# Substitutions in a nanobody directed at a syntaxin N-terminal domain

The target was a syntaxin N-terminal domain-containing protein from commelinids, possibly represented by a single domain.

Target sequence: MKEYNEASKLADDISSMIVDRGSLPQSGPEIMRHTSAIRRKITILGTRLDSLEALLSKIPPKSITDKELHKRQDTLSNLKSKAKQMAASFNMSNFANRAYL

Starting nanobody: QVKLQESGGGLVQPGGSLRLSCASSVPIVFFKEMGWYRQAPGKQRELVAGISSEGRTKYADSVKGRFTISRDDAKNTVFLQMNSLTTEDTAVYYCNADNSFGSRSRNYWGQGTQVTVSS

Predicted structure:
């Protein structure tokens, strides 16, 4: 549960950084450092989402309610979709299929 | 250089309809929320409608059932369909995009588009 909140917070952080990038000078060290930070955080997010997916598949039957299971599945699905869009916006390699960008 | 550009305002008779558009220079999927505000002369700017990145909507009581907010992520555009307009709806309508995270809090605004409801 805490791990889902951490992944969501990271996704929000990355989204905010992507928007802020549009207010930086179009070239130079500042936008380059900012873009590198975005790419690094997208990679970290991908690794965390892969871990969450693996953990979700290993939850013992009936150790959580159906409601909680569906909530986690929906959260994970939404985060994976957003992460894919982030990676595409920065021309990173296929995020979910290759584990690496 | 985040830019929001409104369009679709104009003069319309009471009972008429208008559709406002707000085009964004940045993919709208990355804003936490987008929405429409309006300001009539001598009044404070007020929320009209909002839509989250997940598609959840909210409306001011004065426009519920008449206005519909929607988004098209592929076109980076948010829309406001305004039906059954009355003179009380006359205002400048502003697009807003909320880019807040932790101590980073930024709202981006369009230039506004005039909506005038008159006989």

The site was helical, with one stretch spanning target Asp12 to Ser23 and another spanning Asn78 to Ser89. The nanobody initially met it mainly through its CDR1 and CDR3 loops. Residues are numbered sequentially along each chain, without an antibody numbering scheme. All structures and binding outcomes here are computational predictions, and none comes from an assay. Each mutant was built on, and compared with, the highest-ranked design so far, called the working design.

## Leucine in place of Asn99

With leucine in place of Asn99 in CDR3, the mutant ranked lower. Asparagine had hydrogen-bonded to target Ser16 and Asp20 while resting against Val19. Leucine's side chain cannot form such bonds, though the mutant's placement was too uncertain to confirm this explanation.

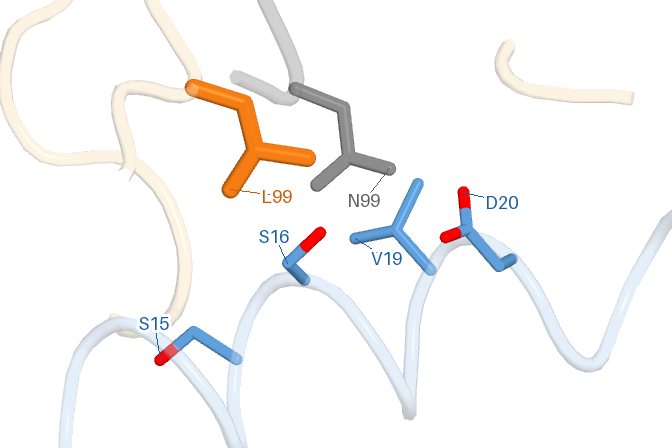
Leucine in place of Asn99 near target Ser15, Ser16, Val19 and Asp20, with the old side chain gray, the new one orange and target residues blue. In every panel, a dashed line is a polar contact in that particular model; the description keeps to bonds found in a majority of the models.

## Phenylalanine in place of Glu54

Phenylalanine in place of Glu54 in CDR2 left the ranking about level. Glutamate had only grazed target Lys82, whereas the ring lay against Asn78 and Lys82. That gain may have been offset by the loss of a hydrogen bond from binder Asn99 and a salt bridge from binder Arg104.

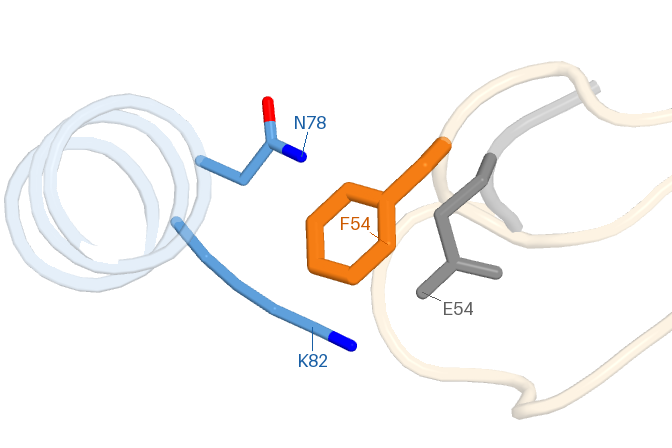
Phenylalanine in place of Glu54, beside target Asn78 and Lys82.

## Isoleucine in place of Val29

Isoleucine in place of Val29 in CDR1 made little difference to the ranking. Both side chains touched target Gln85, so the extra carbon found no new partner. Binder Asn99 lost a hydrogen bond to target Ser16.

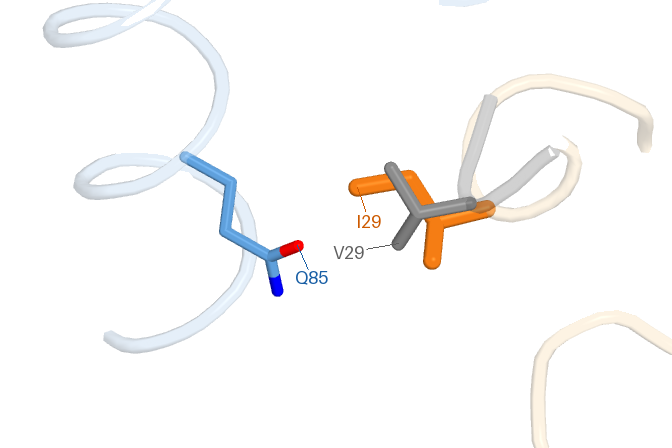
Isoleucine in place of Val29, beside target Gln85.

## Isoleucine in place of Asn99

The modelled interface deteriorated with isoleucine in place of Asn99. No reliable binding arrangement emerged. Like leucine, isoleucine lacks the amide that had engaged target Ser16 and Asp20, a plausible cause.

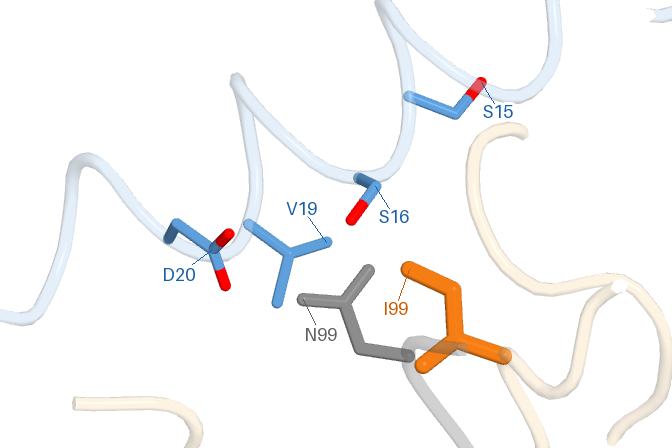
Isoleucine in place of Asn99, near target Ser15, Ser16, Val19 and Asp20.

## Aspartate in place of Asn99

Aspartate in place of Asn99 was predicted to destabilize the complex severely. The mutant could not be positioned with confidence. Aspartate keeps asparagine's shape but trades a hydrogen-bond donor for a negative charge, which target Asp20 would probably repel.

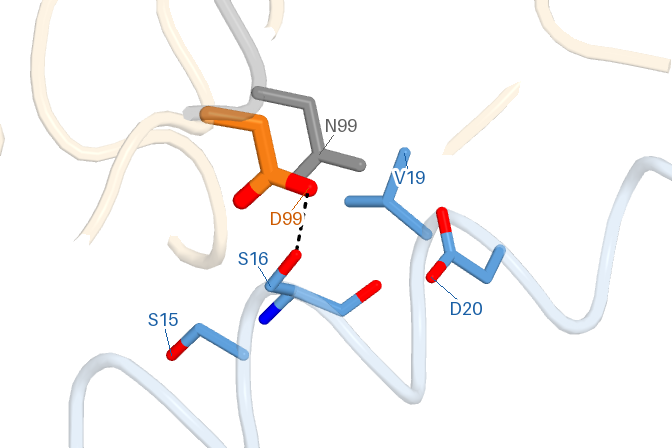
Aspartate in place of Asn99, near target Ser15, Ser16, Val19 and Asp20.

## Lysine in place of Phe101

The mutant carrying lysine in place of Phe101 in CDR3 ranked lower. The ring had covered target Lys9, Asp12 and Asp13. Lysine might have complemented the aspartates, but no dependable placement was found, suggesting that the ring's broad surface mattered more.

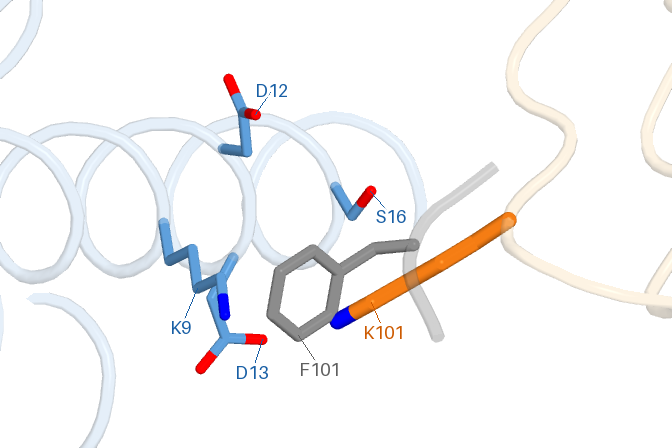
Lysine in place of Phe101, near target Lys9, Asp12, Asp13 and Ser16.

## Valine in place of Phe30

Valine in place of Phe30 in CDR1 improved the modelled interface. Phenylalanine had reached target Ser15, Ile18, Met86 and Ser89; valine kept Ser15 and Ile18 and added Val19 as the nanobody shifted. Binder Val2 now met target Val19, binder Asp73 met Gln85, and binder Asn99 bonded to the Ser15 backbone. Binder Phe31 left Val19, and Asn99 gave up its packing and a hydrogen bond at Ser16.

The smaller hydrophobic side chain may have let the nanobody settle more favorably against the helices. This mutant became the working design.

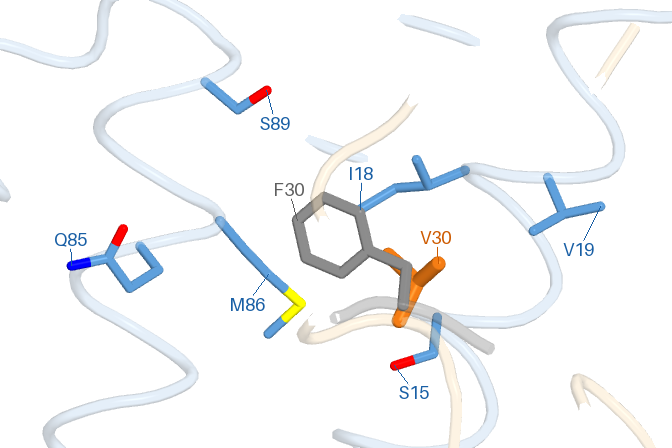
Valine in place of Phe30, among target Ser15, Ile18, Val19, Gln85, Met86 and Ser89.

## Proline in place of Arg106

Proline in place of Arg106 in CDR3 ranked far lower. In the shifted complex, arginine had hydrogen-bonded to the side chain and backbone of target Ser16, leaned on Val19 and formed a salt bridge with Asp20. Proline made no lasting contact, and binder Val2, Asn99 and Phe101 also lost interactions. Both the missing charged group and proline's rigid backbone could have contributed.

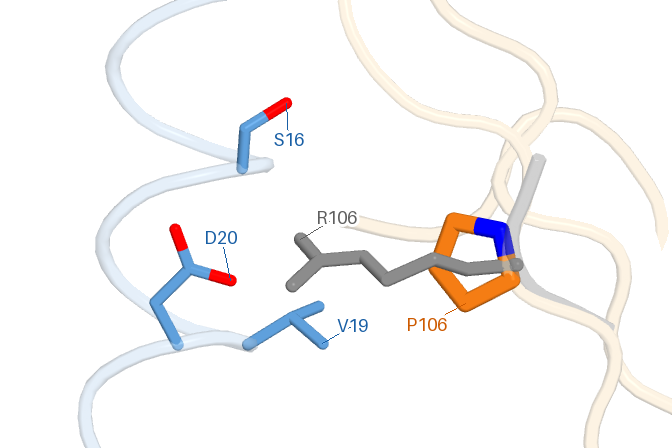
Proline in place of Arg106, near target Ser16, Val19 and Asp20.

## Arginine in place of Phe101

Arginine in place of Phe101 was predicted to destabilize the complex. The ring had lain across target Asp12, Ser15 and Ser16. Arginine formed a salt bridge with Asp12 and a hydrogen bond with Ser16, but left Ser15, while binder Asn99 and Arg106 lost contacts. The new polar interactions apparently did not compensate.

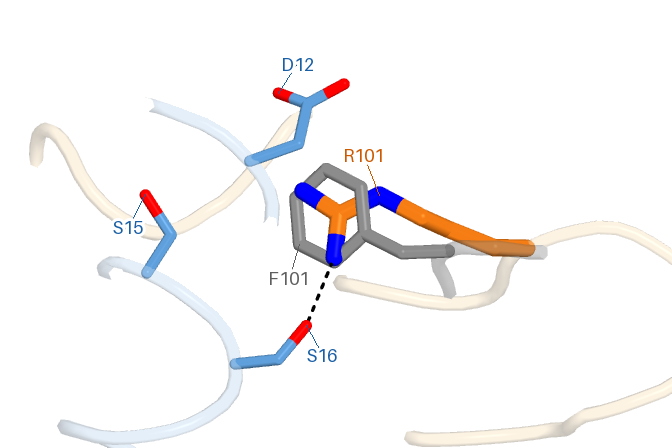
Arginine in place of Phe101, beside target Asp12, Ser15 and Ser16.

## Lysine in place of Phe101, with Val30

Lysine in place of Phe101 also ranked lower on the Val30 background. Only a hydrogen bond to target Ser16 replaced the ring's packing, and binder Val2 and Asn99 withdrew from target Val19. A flexible chain seemed a poor support for the surrounding interface.

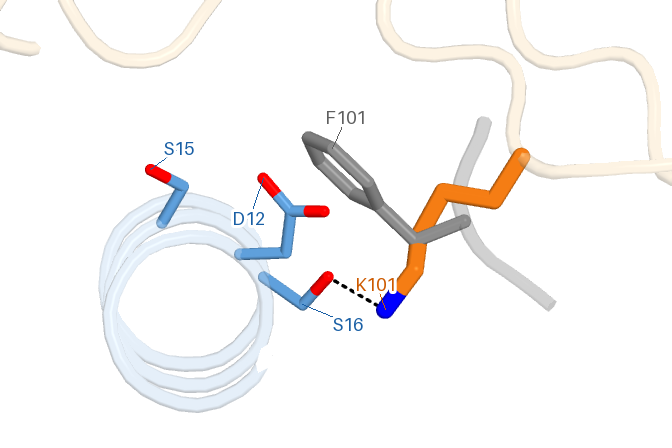
Lysine in place of Phe101, beside target Asp12, Ser15 and Ser16.

## Isoleucine in place of Phe101

With isoleucine in place of Phe101, the modelled interface deteriorated sharply. Isoleucine retained target Asp12 but missed Ser15 and Ser16, and binder Asn99 and Arg106 lost hydrogen bonds to the target backbone. Hydrophobicity alone appeared insufficient without the ring's reach and flat face.

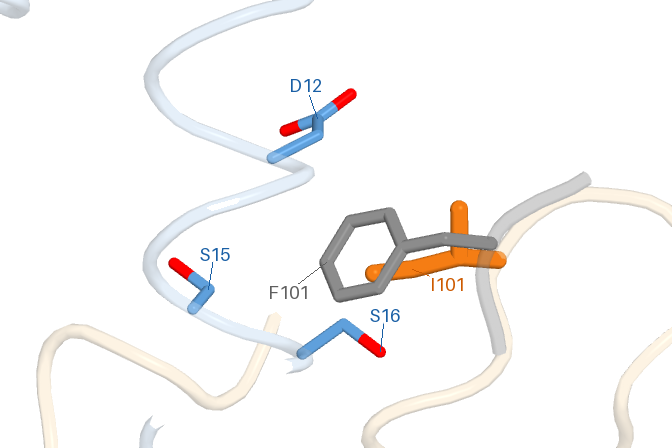
Isoleucine in place of Phe101, beside target Asp12, Ser15 and Ser16.

## Aspartate in place of Ser53

Aspartate in place of Ser53 in CDR2 was predicted to stabilize the complex. Serine had scarcely reached target Lys82, whereas aspartate packed against it and formed a salt bridge. This charge pairing presumably outweighed the loss of binder Asn99's bond to the target Ser15 backbone. The working design now carried both Val30 and Asp53.

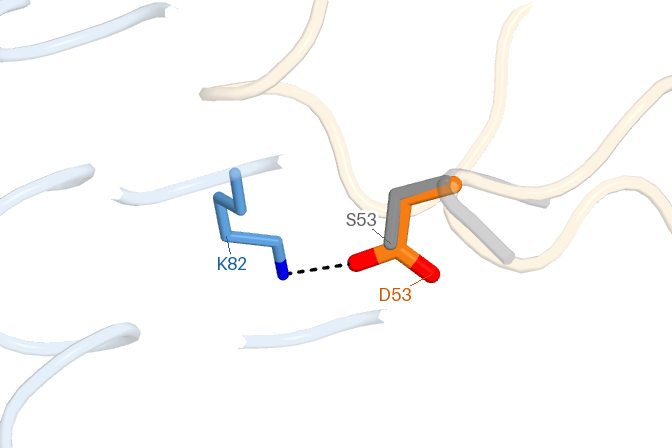
Aspartate in place of Ser53, beside target Lys82.

## Isoleucine in place of Val29, with Val30 and Asp53

On this background, isoleucine in place of Val29 ranked lower. Either residue lay against target Lys82 and Gln85, and binder Asp73 even gained a hydrogen bond to Gln85. The contacts did not explain the decline.

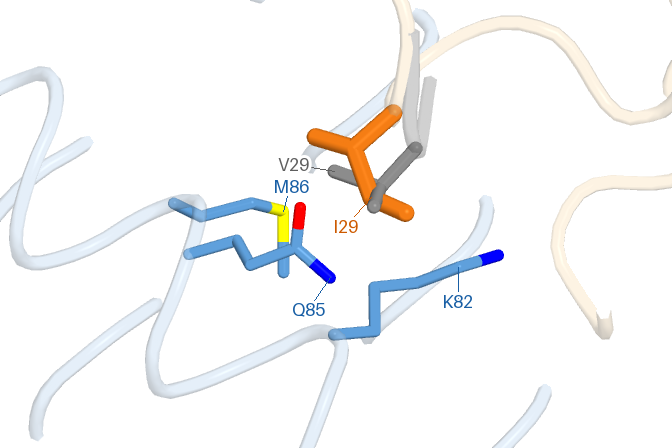
Isoleucine in place of Val29, near target Lys82, Gln85 and Met86.

## Arginine in place of Lys32

The ranking held about steady with arginine in place of Lys32 in CDR1. Lysine had no persistent partner in the working design, while arginine formed a salt bridge with target Asp12. Such a pair may add little if water competes for both charges. Lysine was retained.

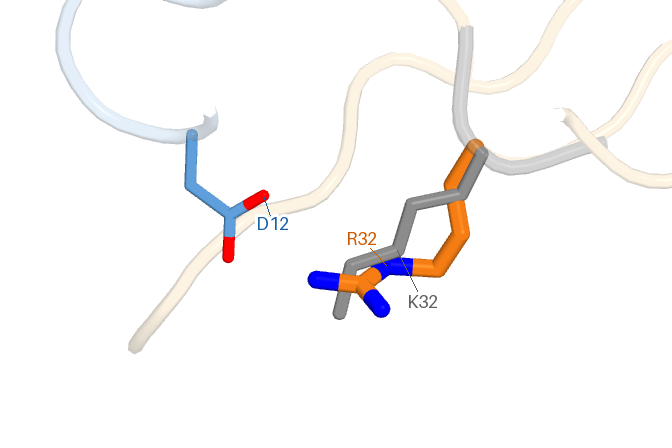
Arginine in place of Lys32, beside target Asp12.

## Glutamate in place of Asp53

Glutamate in place of Asp53 caused the modelled interface to deteriorate. It preserved the salt bridge to target Lys82 but lost the packing, although binder Lys32 gained a bridge to target Asp12. The shorter acid probably fitted the lysine more closely.

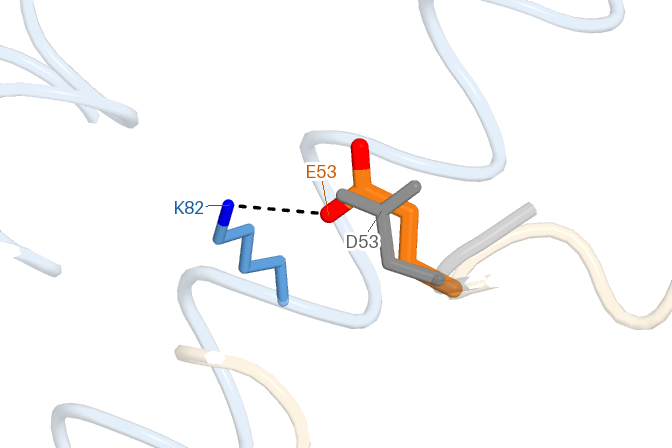
Glutamate in place of Asp53, beside target Lys82.

## Tryptophan in place of Asn99

Tryptophan in place of Asn99 ranked much lower. Asparagine by then touched only target Val19. The indole also covered Ser16, but binder Arg106 lost its hydrogen bonds to that serine and binder Val2 left Val19. The bulky ring may have crowded out more valuable interactions.

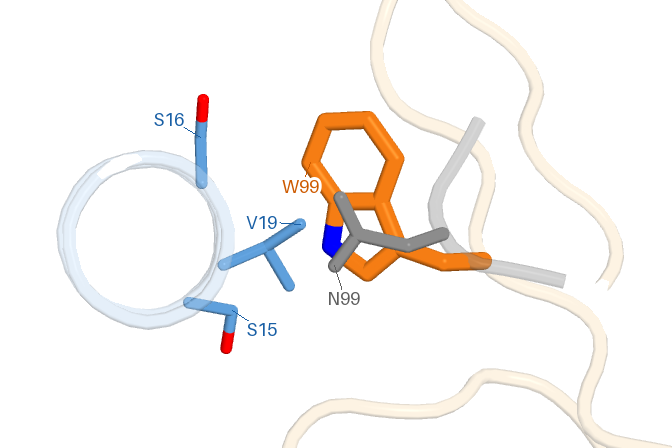
Tryptophan in place of Asn99, near target Ser15, Ser16 and Val19.

## Tyrosine in place of Phe101

Tyrosine in place of Phe101 was predicted to leave the complex about as stable. It kept the packing against target Asp12 and Ser15 and added Ser16, while binder Asn99 regained its bond to the Ser15 backbone. Alone among the replacements here it preserved the ranking, consistent with a preference for an aromatic ring. Phenylalanine stayed.

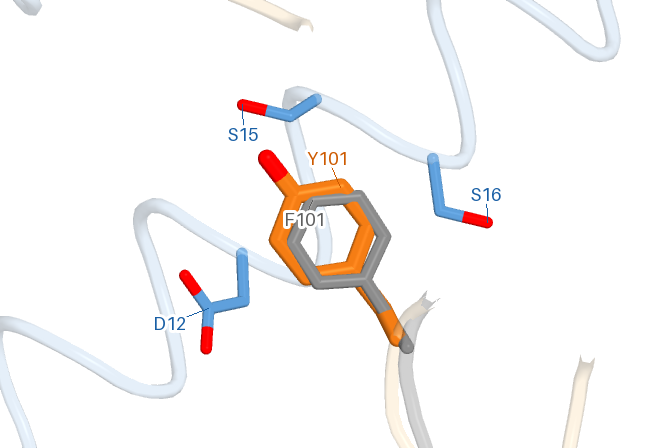
Tyrosine in place of Phe101, beside target Asp12, Ser15 and Ser16.

## Phenylalanine in place of Glu54, with Val30 and Asp53

Phenylalanine in place of Glu54 again ranked about level. Both side chains rested against target Asn78, and binder Pro27 gained a contact with target Ser89. The position seemed tolerant of very different chemistries, and glutamate remained.

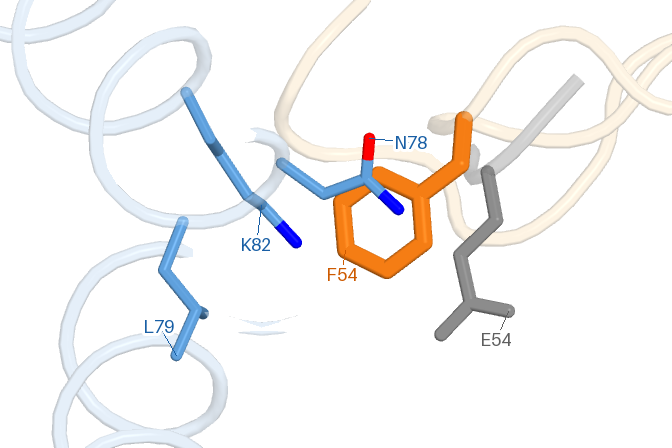
Phenylalanine in place of Glu54, near target Asn78, Leu79 and Lys82.

## Arginine in place of Asn99

Arginine in place of Asn99 was predicted to destabilize the complex greatly. It exchanged packing on target Val19 for a hydrogen bond to Ser16, while binder Arg104 and Arg106 lost their own bonds to that serine. Binder Pro27 gained a contact with target Ile18. The added arginine plausibly competed with its similarly charged neighbours.

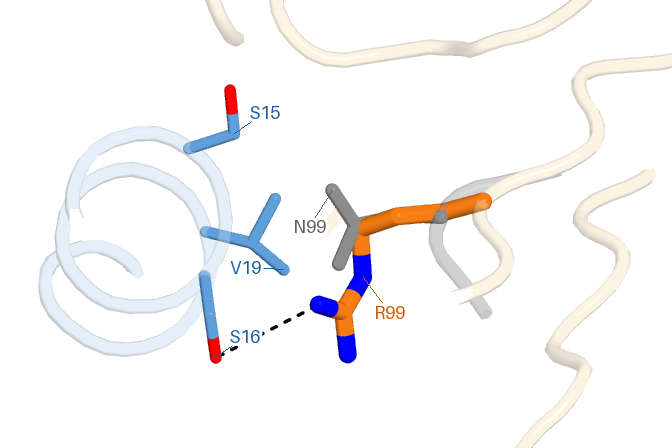
Arginine in place of Asn99, near target Ser15, Ser16 and Val19.

## The resulting design and the target's preferences

The best design combined valine in place of Phe30 with aspartate in place of Ser53. It ranked far higher than the starting nanobody, and its interface was predicted with moderate confidence.

Final nanobody: QVKLQESGGGLVQPGGSLRLSCASSVPIVVFKEMGWYRQAPGKQRELVAGISDEGRTKYADSVKGRFTISRDDAKNTVFLQMNSLTTEDTAVYYCNADNSFGSRSRNYWGQGTQVTVSS

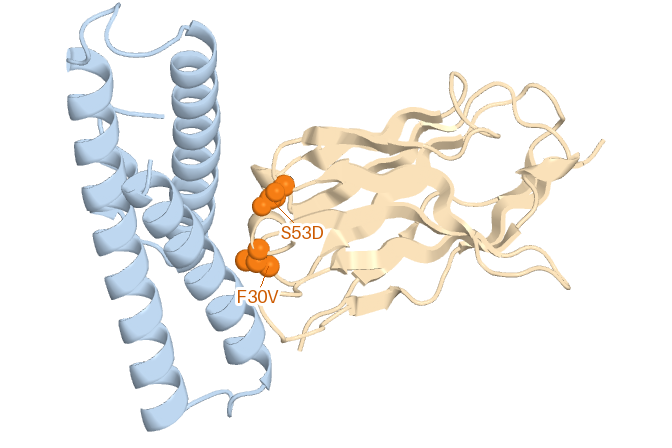
The whole final complex, with the target pale blue, the binder pale orange and side chains that differ from the start shown as orange spheres.

The predictions favored compact hydrophobic packing around target Ile18 and Val19. Binder Val30 touched both, and binder Val2, Asn99, Arg106 and Tyr108 also gathered on Val19. Beside this patch, target Ser16 and Asp20 were served by hydrogen bonds and salt bridges from binder Arg104 and Arg106, although only position 106 was tested. Target Lys82 was best matched by a short acid at binder position 53, and target Asp12 and Ser15 by an aromatic ring at position 101.

At binder position 99, the predictions favored a small, neutral, polar side chain, since every hydrophobic, bulky or charged replacement ranked below asparagine. They also argued against proline at 106, basic or aliphatic residues at 101, a longer acid at 53 and enlarging Val29. The substitutions at 32 and 54 offered no clear gain, and added contacts were generally of little predicted value when they came at the expense of CDR3's existing hold on target Ser16 and Val19.